A helical protein surface that mixes aromatic and aliphatic side chains with small polar ones poses a chemical problem: a binder has to cover the nonpolar groups without stranding polar groups away from water. The site considered here, on a DUF6431 domain-containing protein from Bacillota, was such a surface, bordered by loops.

Target sequence: MADGSATDKDMITIITEECNGISQDSYDNTIDSIQACQLKCSCGRCGCLVGHGSYTRFVKTALGRIPLAIRRVQCSFCNATHALLLSGIVPYSQVPLVDHAAIASSYENGGSGMEAMDKNPELSPSQVFYIFSLYICLWRQRLLSEHIPLSPAHALTAPGLRCFGRQFMQIKSTRNVLFVPPT

The starting design was a helical minibinder of 73 residues: SKNKEKFYKGMAELWKNYGDPEKFKEKYKELLEDAAKMLKEAGYDIDEDAVKSEDFETRAGAMKKLMDLIEKQ

Structure prediction before any mutation:
């Protein structure tokens, strides 16, 4: 899976409700509902982000693996580019946040993680093994060391971004910035 | 397929240790090193620095790459 461009800076993660499934339509509707002036670049400025193309990634949903066009924005001041992500997307993973959470919950309930495959047939034993191991060996200890409650796992996006600059179960060090849409 | 079966057997043995995180981490490192050796013998170019790294994120990335190769077997 290709990463964003070498000039990409922090990703911007938009908090969305878990009940909305991931699709191109739901992604587009969410992004279109946000006024660009509300987004802040990591340089500290607002009102500086304009559309700057897109890239395709895949997401493994319960209904199949789908391509998803992810939009980028670019700061007119510092020229940094940022991918716009939804909280249900884990950077650098085709596996949605809900499935990461299911695997983590399986561990916390004494299971092996394999139960997650029942809900999402796109998951392979290798992916479950990888995610399960990453949770046990790295993410669980990060959360405990910061006294962040482990449950529910899907609620870990905002605390993870505040504490680590990365979304829950994000595997690469590229930082991620939280955006909570106004109500 | 023989390599794939061997790797999955190693995964199953590792999973028996999930109740002991420190033992799990040690066994994870062993599984990674065994898989890397197996794939090197099969002719793949393996990033040995990543495999032997003390940084878990680096080892986890190496494991993902090895698993992708094994899935193609």
């Amino acid at each position: 899976m290709a990463d964003g461009s070498a000039t990409d800076k922090d990703m911007i993660t938009i908090i969305t409700e878990e009940c909305n499934g991931i699709s191109q339509d739901s992604y587009d509707n969410t992004i279109d509902s946000i006024q660009a002036c509300q987004l802040k670049c990591s340089c500290g400025r607002c009102g500086c982000l304009v559309g700057h193309g897109s890239y395709t990634r895949f997401v493994k949903t319960a209904l199949g693996r789908i391509p998803l066009a992810i939009r980028r924005v670019q700061c007119s001041f510092c020229n940094a580019t940022h991918a716009l992500l939804l909280s249900g997307i884990v950077p650098y993973s085709q596996v949605p946040l809900v499935d990461h959470a299911a695997i983590a919950s399986s561990y916390e309930n004494g299971g092996s993680g394999m139960e997650a495959m029942d809900k999402n047939p796109e998951l392979s034993p290798s992916q479950v093994f990888y995610i399960f191991s990453l949770y046990i060996c790295l993410w669980r200890q990060r959360l405990l060391s910061e006294h962040i409650p482990l449950s529910p796992a899907h609620a870990l996006t905002a605390p993870g971004l505040r504490c680590f600059g990365r979304q829950f179960m994000q595997i690469k060090s590229t930082r991620n910035v939280l955006f909570v849409p106004p109500t | 397929s023989k390599n794939k079966e061997k790797f999955y057997k190693g995964m199953a043995e590792l999973w028996k240790n999930y109740g002991d995180p420190e033992k799990f981490k040690e066994k994870y490192k062993e599984l990674l090193e065994d898989a890397a050796k197996m794939l090197k013998e099969a002719g793949y170019d393996i990033d040995e620095d990543a495999v032997k790294s003390e940084d878990f994120e680096t080892r986890a990335g190496a494991m993902k790459k090895l698993m992708d190769l094994i899935e193609k077997q």

All structures and all effects on binding were computed, and none was measured. Each trial mutated the incumbent, the best design up to that point, and was compared with it. Below, residues numbered up to 73 belong to the binder, and those with higher numbers belong to the target.

Trial 1 put tryptophan in place of Glu57 and glutamate in place of Met67, both on binder helix 4. Glu57 had touched the target's Leu138 and formed a salt bridge with Arg142, while Met67 had lain against Ser126, Phe129 and Tyr130. The variant ranked far worse. It could not be placed reliably on the target. Losing the salt bridge or bringing a charge beside two aromatic rings might each have been responsible.

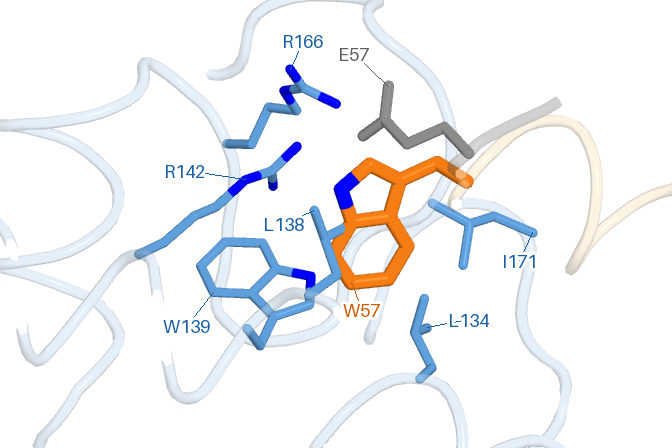
Tryptophan (orange) in place of Glu57 (gray), overlaid on the earlier pose, with target residues including Leu138 and Arg142 in blue. These views use one predicted model apiece and draw its polar contacts as dashes; the text follows the consensus of the predictions, so the two can differ.

Trial 2 introduced glutamate in place of Leu14, a helix 1 residue that had rested on the target's Phe129. Predicted binding was much weaker. No dependable binding arrangement emerged, plausibly because a carboxylate is costly to remove from water and makes a poor cover for a phenyl ring.

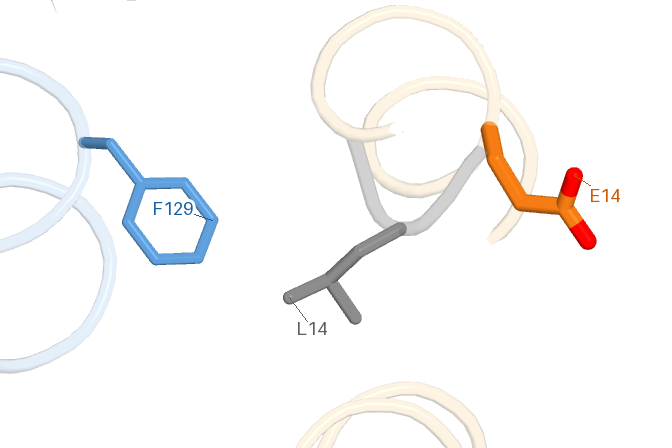
Glutamate in place of Leu14, overlaid on the earlier pose beside target Phe129.

Trial 3 used glutamate in place of Tyr8, also on helix 1, which had hydrogen-bonded to the target's Ser126. This design ranked far better and became the incumbent. Glu8 made no lasting contact with the target, but the binder shifted: Pro21 met Ile136, Phe24 met Phe129 and Phe56 met Ser133, while Trp15 left Met114 and Met67 left Tyr130. The benefit may therefore have come indirectly, from a different seating of the binder.

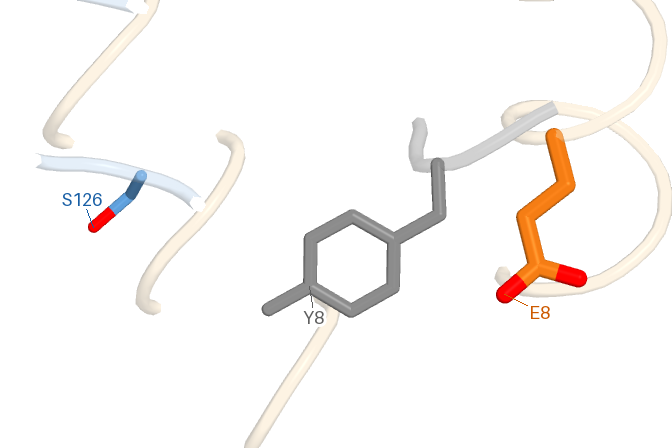
Glutamate in place of Tyr8, with target Ser126.

In trial 4, methionine stood in place of Lys64, which had reached from helix 4 to the target's Ser126, Gln127 and Tyr130. Predicted binding weakened sharply. The binder's position became uncertain, leaving no contacts to explain the loss.

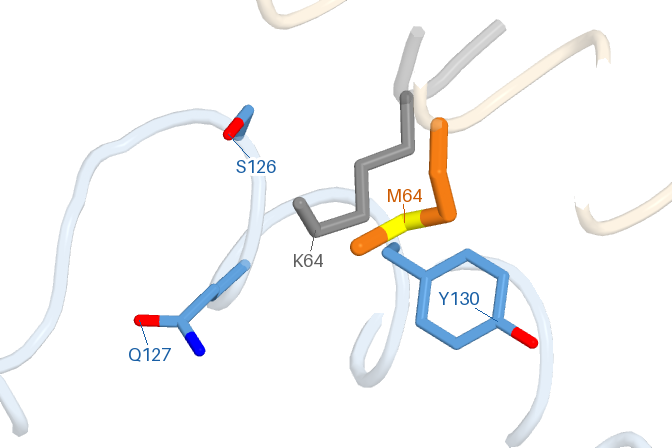
Methionine in place of Lys64, overlaid on the earlier pose near target Ser126, Gln127 and Tyr130.

Trial 5 put phenylalanine in place of Tyr28, removing the hydroxyl from a helix 2 ring that had touched the target's Phe129 and Ser133. The result ranked far worse. Phe28 kept both partners and added Cys137, but the binder moved. Despite some new contacts, Tyr18 lost its backbone hydrogen bond to Tyr107, Pro21 left Ile136 and Phe56 left Ser133, which may account for the decline.

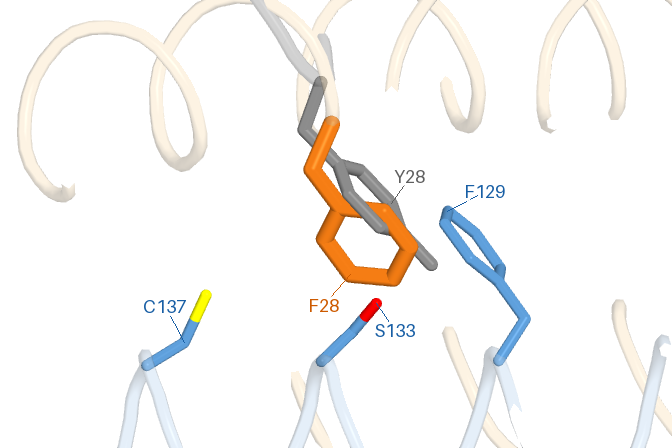
Phenylalanine in place of Tyr28, with target Phe129, Ser133 and Cys137.

Trial 6 combined phenylalanine in place of Tyr28, the neighbor of Phe129 and Ser133, with methionine in place of Lys64, the neighbor of Ser126, Gln127 and Tyr130. Predicted binding was stronger, and both mutations were carried forward. Each new side chain kept its predecessor's partners, while the binder's Tyr18 gained hydrogen bonds to the backbone of Tyr107 and Gly111. Two mutations that had each hurt alone thus helped together. Perhaps the less polar side chains fitted only as a pair, though their own contacts did not show why.

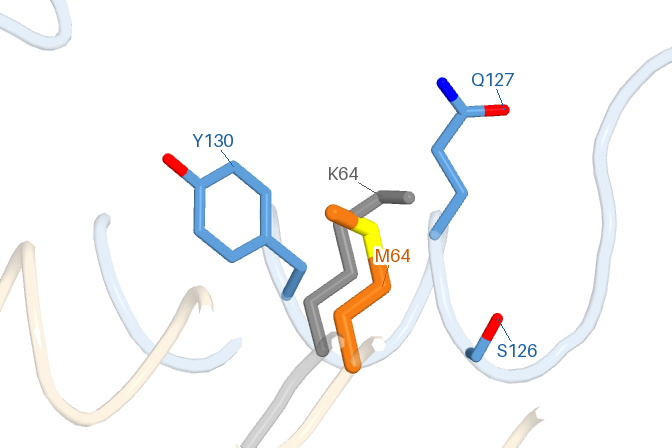
Methionine in place of Lys64, with target Ser126, Gln127 and Tyr130.

Trial 7 brought tyrosine in place of Phe24 on helix 2 and histidine in place of Ala60 on helix 4. Phe24 had contacted the target's Phe129, Ile136 and Cys137, and Ala60 had contacted Tyr130. The pair ranked far worse. Tyr24 hydrogen-bonded to Ser133 but left Phe129, His60 lay against Leu134 and Ile171, and the displaced binder lost the hydrogen bonds between Tyr18 and Tyr107. Either larger, more polar residue could have disturbed the fit.

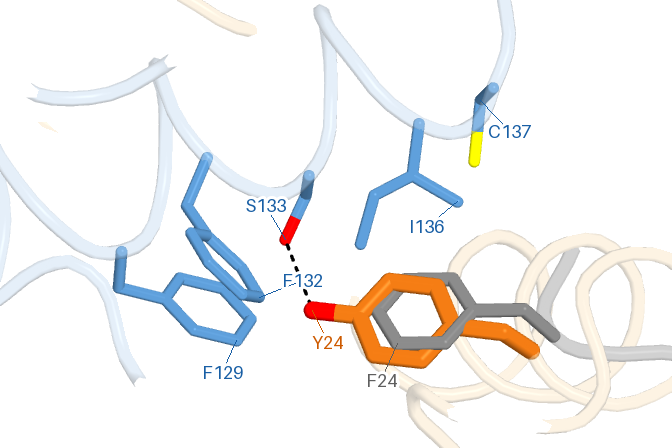
Tyrosine in place of Phe24, with target Phe129, Ser133, Ile136 and Cys137.

Trial 8 set lysine in place of Gly61, a helix 4 residue that had only grazed the target's Tyr130. Predicted binding was essentially unchanged, and the incumbent stayed. Lys61 reached Tyr92 and Ile171 in a different binding arrangement, which apparently offered no net advantage.

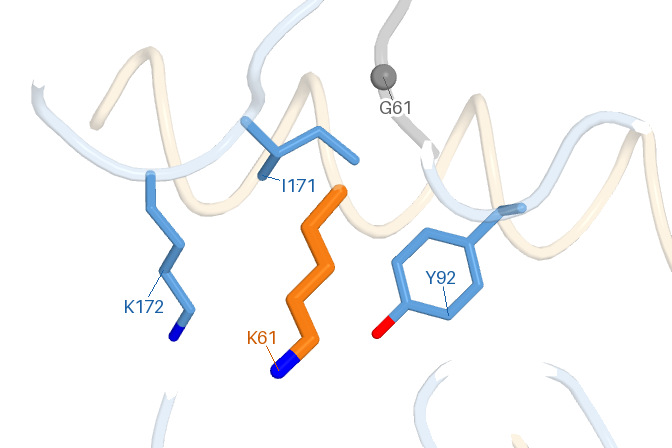
Lysine in place of Gly61 near target Tyr92 and Ile171, with the old binder overlaid on the new pose.

In trial 9, asparagine went in place of Tyr18 on helix 1 and histidine in place of Phe56 on helix 4. Tyr18 had hydrogen-bonded to the target's Tyr107, Gly110 and Gly111 and touched Phe132; Phe56 had covered Ser133, Leu134, Cys137 and Leu138. The design ranked far worse. It had no trustworthy placement, probably because two well-connected rings had given way to smaller polar groups, although their separate effects were unknown.

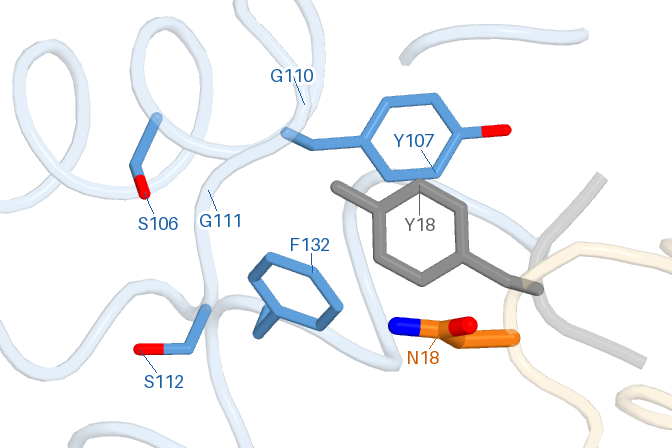
Asparagine in place of Tyr18, with target Tyr107, Gly110, Gly111 and Phe132.

Trial 10 put alanine in place of Asn17, which had no lasting target contact, and arginine in place of Tyr18, the partner of Tyr107, Gly110, Gly111 and Phe132. This variant ranked better and became the incumbent. Ala17 also stayed off the target, and Arg18 retained only the packing and backbone hydrogen bond with Tyr107. Nearby, the binder's Trp15 traded Phe129 for Gly111. These contacts did not explain the gain. Alanine may have steadied helix 1, but neither mutation was tested alone.

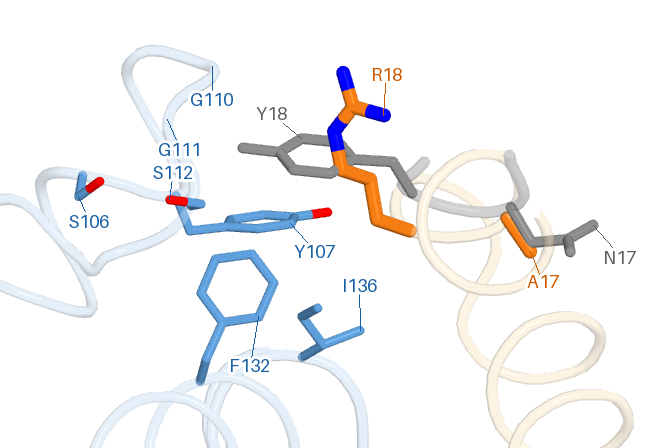
Arginine in place of Tyr18 and alanine in place of Asn17, with target Tyr107, Gly111 and Phe132.

Trial 11 introduced phenylalanine in place of Ala60, whose methyl group by then touched the target's Tyr130 and Leu134. Predicted binding was far weaker. The ring added Ser133, Cys137 and Ile171 to those partners, yet the binder shifted and both Phe24 and Phe28 came off Phe129. Extra bulk here seems to have pried apart packing elsewhere.

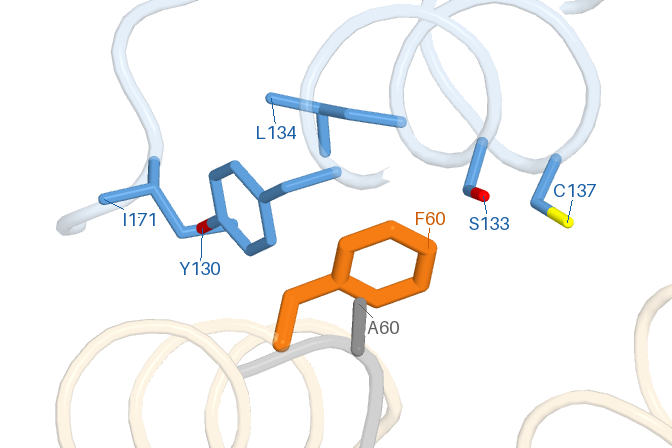
Phenylalanine in place of Ala60, with target Tyr130, Leu134 and Ile171.

Trial 12 changed helix 2, with glycine in place of Pro21 and tryptophan in place of Phe24. Pro21 had touched the target's Gln141, and Phe24 had sat among Phe129, Ser133, Ile136 and Cys137. The variant ranked far worse. In a different binding arrangement, Gly21 had no stable partner, and Trp24 hydrogen-bonded to Ser133 but lost Phe129 and Ile136. The indole may have been too large, or glycine may have loosened the helix.

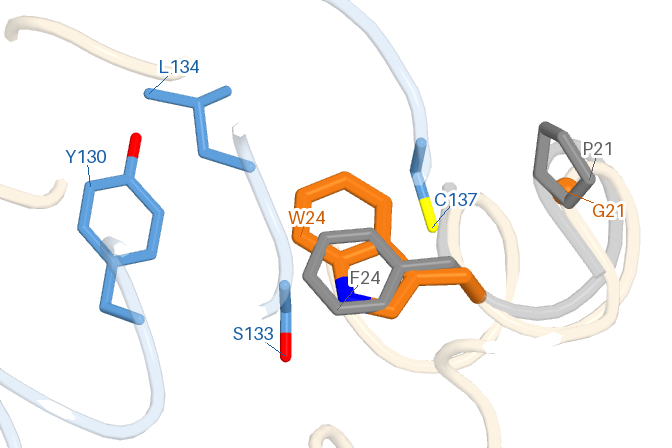
Tryptophan in place of Phe24 and glycine in place of Pro21, with target Ser133 and Cys137 and the old binder overlaid on the new pose.

Trial 13 paired valine in place of Met11, on helix 1, with phenylalanine in place of Glu57. Met11 had leaned on the target's Phe129, and Glu57 on Leu134, Leu138 and Ile171. Predicted binding was weaker. Phe57 kept the same neighbors, whereas Val11 scarcely reached Phe129, and Phe24 lost that ring too. Poorer coverage of Phe129 was a likely cause, though a cost at position 57 could not be excluded.

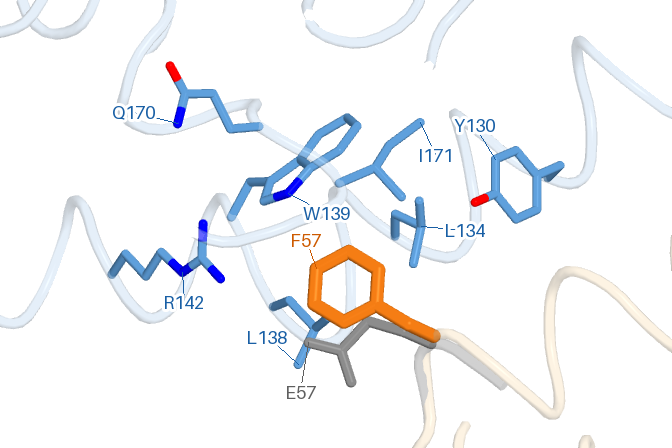
Phenylalanine in place of Glu57, with target Leu134, Leu138 and Ile171.

Trial 14 tested leucine in place of Phe56, which had spanned the target's Ser133, Leu134, Cys137 and Leu138. It ranked far worse. Leu56 touched only Leu138 and Arg142, and as the binder slid, Arg18 lost its packing against Tyr107 and Pro21 left Gln141. Nonpolar character alone was apparently insufficient without the ring's breadth.

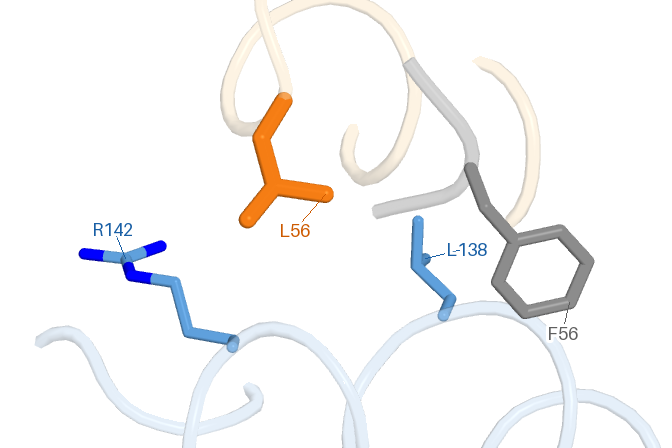
Leucine in place of Phe56 near target Leu138 and Arg142, with the old binder overlaid on the new pose.

In trial 15, glutamate went in place of Met64 and threonine in place of Met67. Met64 had contacted the target's Ser126, Gln127 and Tyr130, and Met67 had contacted Ser126 and Phe129. Much weaker binding was predicted. Glu64 lost Gln127 and Thr67 lost Phe129, suggesting that this patch preferred long nonpolar side chains to charged or short polar ones at one or both positions.

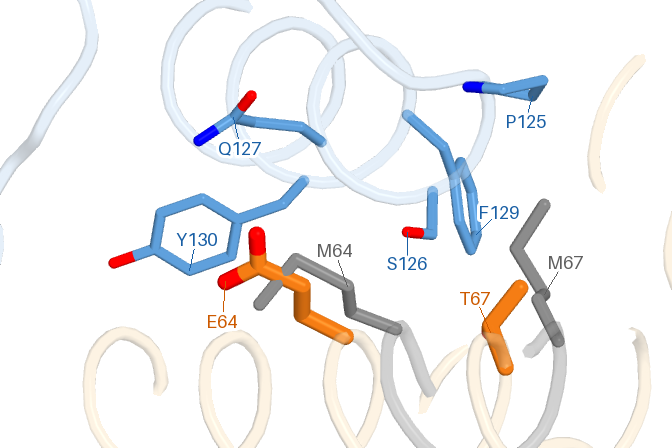
Glutamate in place of Met64 and threonine in place of Met67, with target Ser126, Gln127, Phe129 and Tyr130.

Trial 16 used tryptophan in place of Phe28, which had touched the target's Phe129, and methionine in place of Phe56, which had covered Ser133, Leu134, Cys137 and Leu138. The combination ranked far worse. Trp28 moved to Ser133 and Cys137, Met56 held only Cys137, and Arg18 parted from Tyr107 as the binder shifted. Methionine's reduced coverage echoed that of leucine, but the larger ring at position 28 may also have contributed.

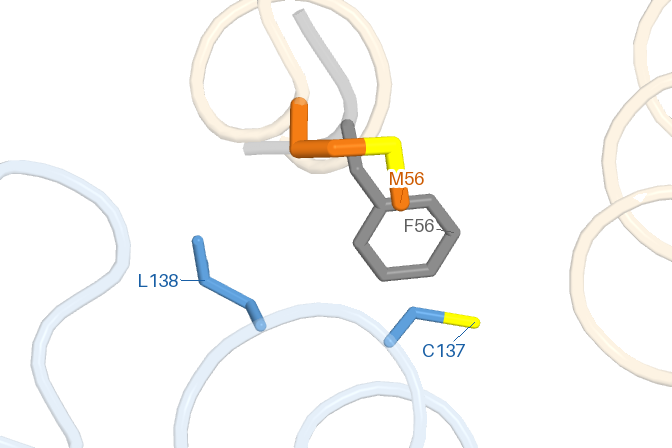
Methionine in place of Phe56 near target Cys137 and Leu138, with the old binder overlaid on the new pose.

Trial 17 put tyrosine in place of Phe24 and phenylalanine in place of Met67. Phe24 had touched the target's Phe129, Ser133, Ile136 and Cys137, and Met67 had touched Ser126 and Phe129. Predicted binding fell steeply. With the binder displaced, Tyr24 again hydrogen-bonded to Ser133, and Phe67 met Ser93, Tyr130, Ile131 and Leu134, forming a backbone hydrogen bond with Tyr130. Both had left Phe129, a loss that the new contacts probably did not repay.

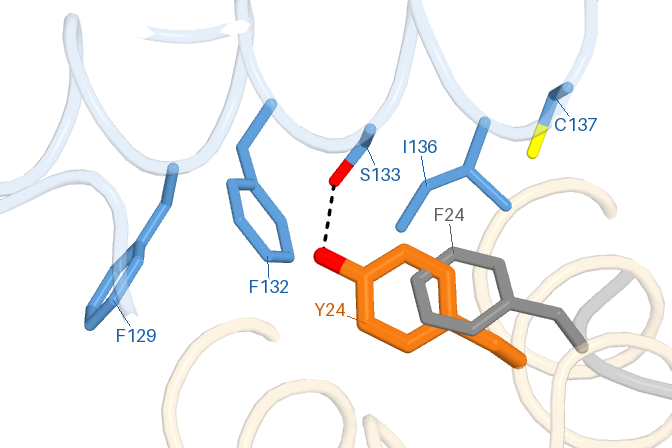
Tyrosine in place of Phe24, with target Phe129, Ser133 and Ile136.

The best design overall came from trial 10 and ranked far better than the start. It carried Glu8, Ala17, Arg18, Phe28 and Met64, and its interface was predicted with confidence.

Final sequence: SKNKEKFEKGMAELWKARGDPEKFKEKFKELLEDAAKMLKEAGYDIDEDAVKSEDFETRAGAMMKLMDLIEKQ

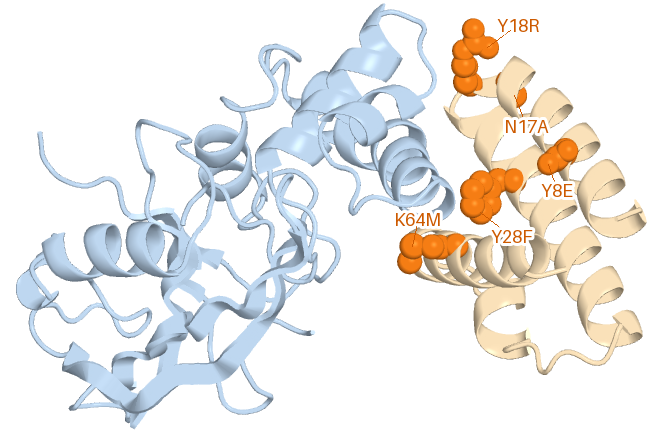
The whole final complex, with the target pale blue, the binder pale orange and the side chains that differ from the start as orange spheres.

The predictions favored a binder that surrounded the target's Phe129 with nonpolar side chains, here Met11, Leu14, Phe24, Phe28, Met63 and Met67. They favored phenylalanine at binder positions 24 and 56, covering the target helix from Ser133 to Leu138, with the clearest evidence at 56, and a small residue at 60. At the edge of the site, Trp15 lay against Gly111, Ser112 and Phe132, and position 18 held a backbone hydrogen bond to Tyr107 as either tyrosine or arginine. Glutamate was preferred to tyrosine at position 8 despite making no lasting contact, and Phe28 and Met64 were favored only together.

The predictions disfavored glutamate at position 14, a bulky ring at 60 and smaller side chains at 56. Paired mutations also cautioned against polar residues at 67, glutamate at 64 and larger rings at 24 or 28. A new hydrogen bond to Ser133 never accompanied stronger predicted binding, and extra local contacts counted for little when they came with poorer coverage of Phe129.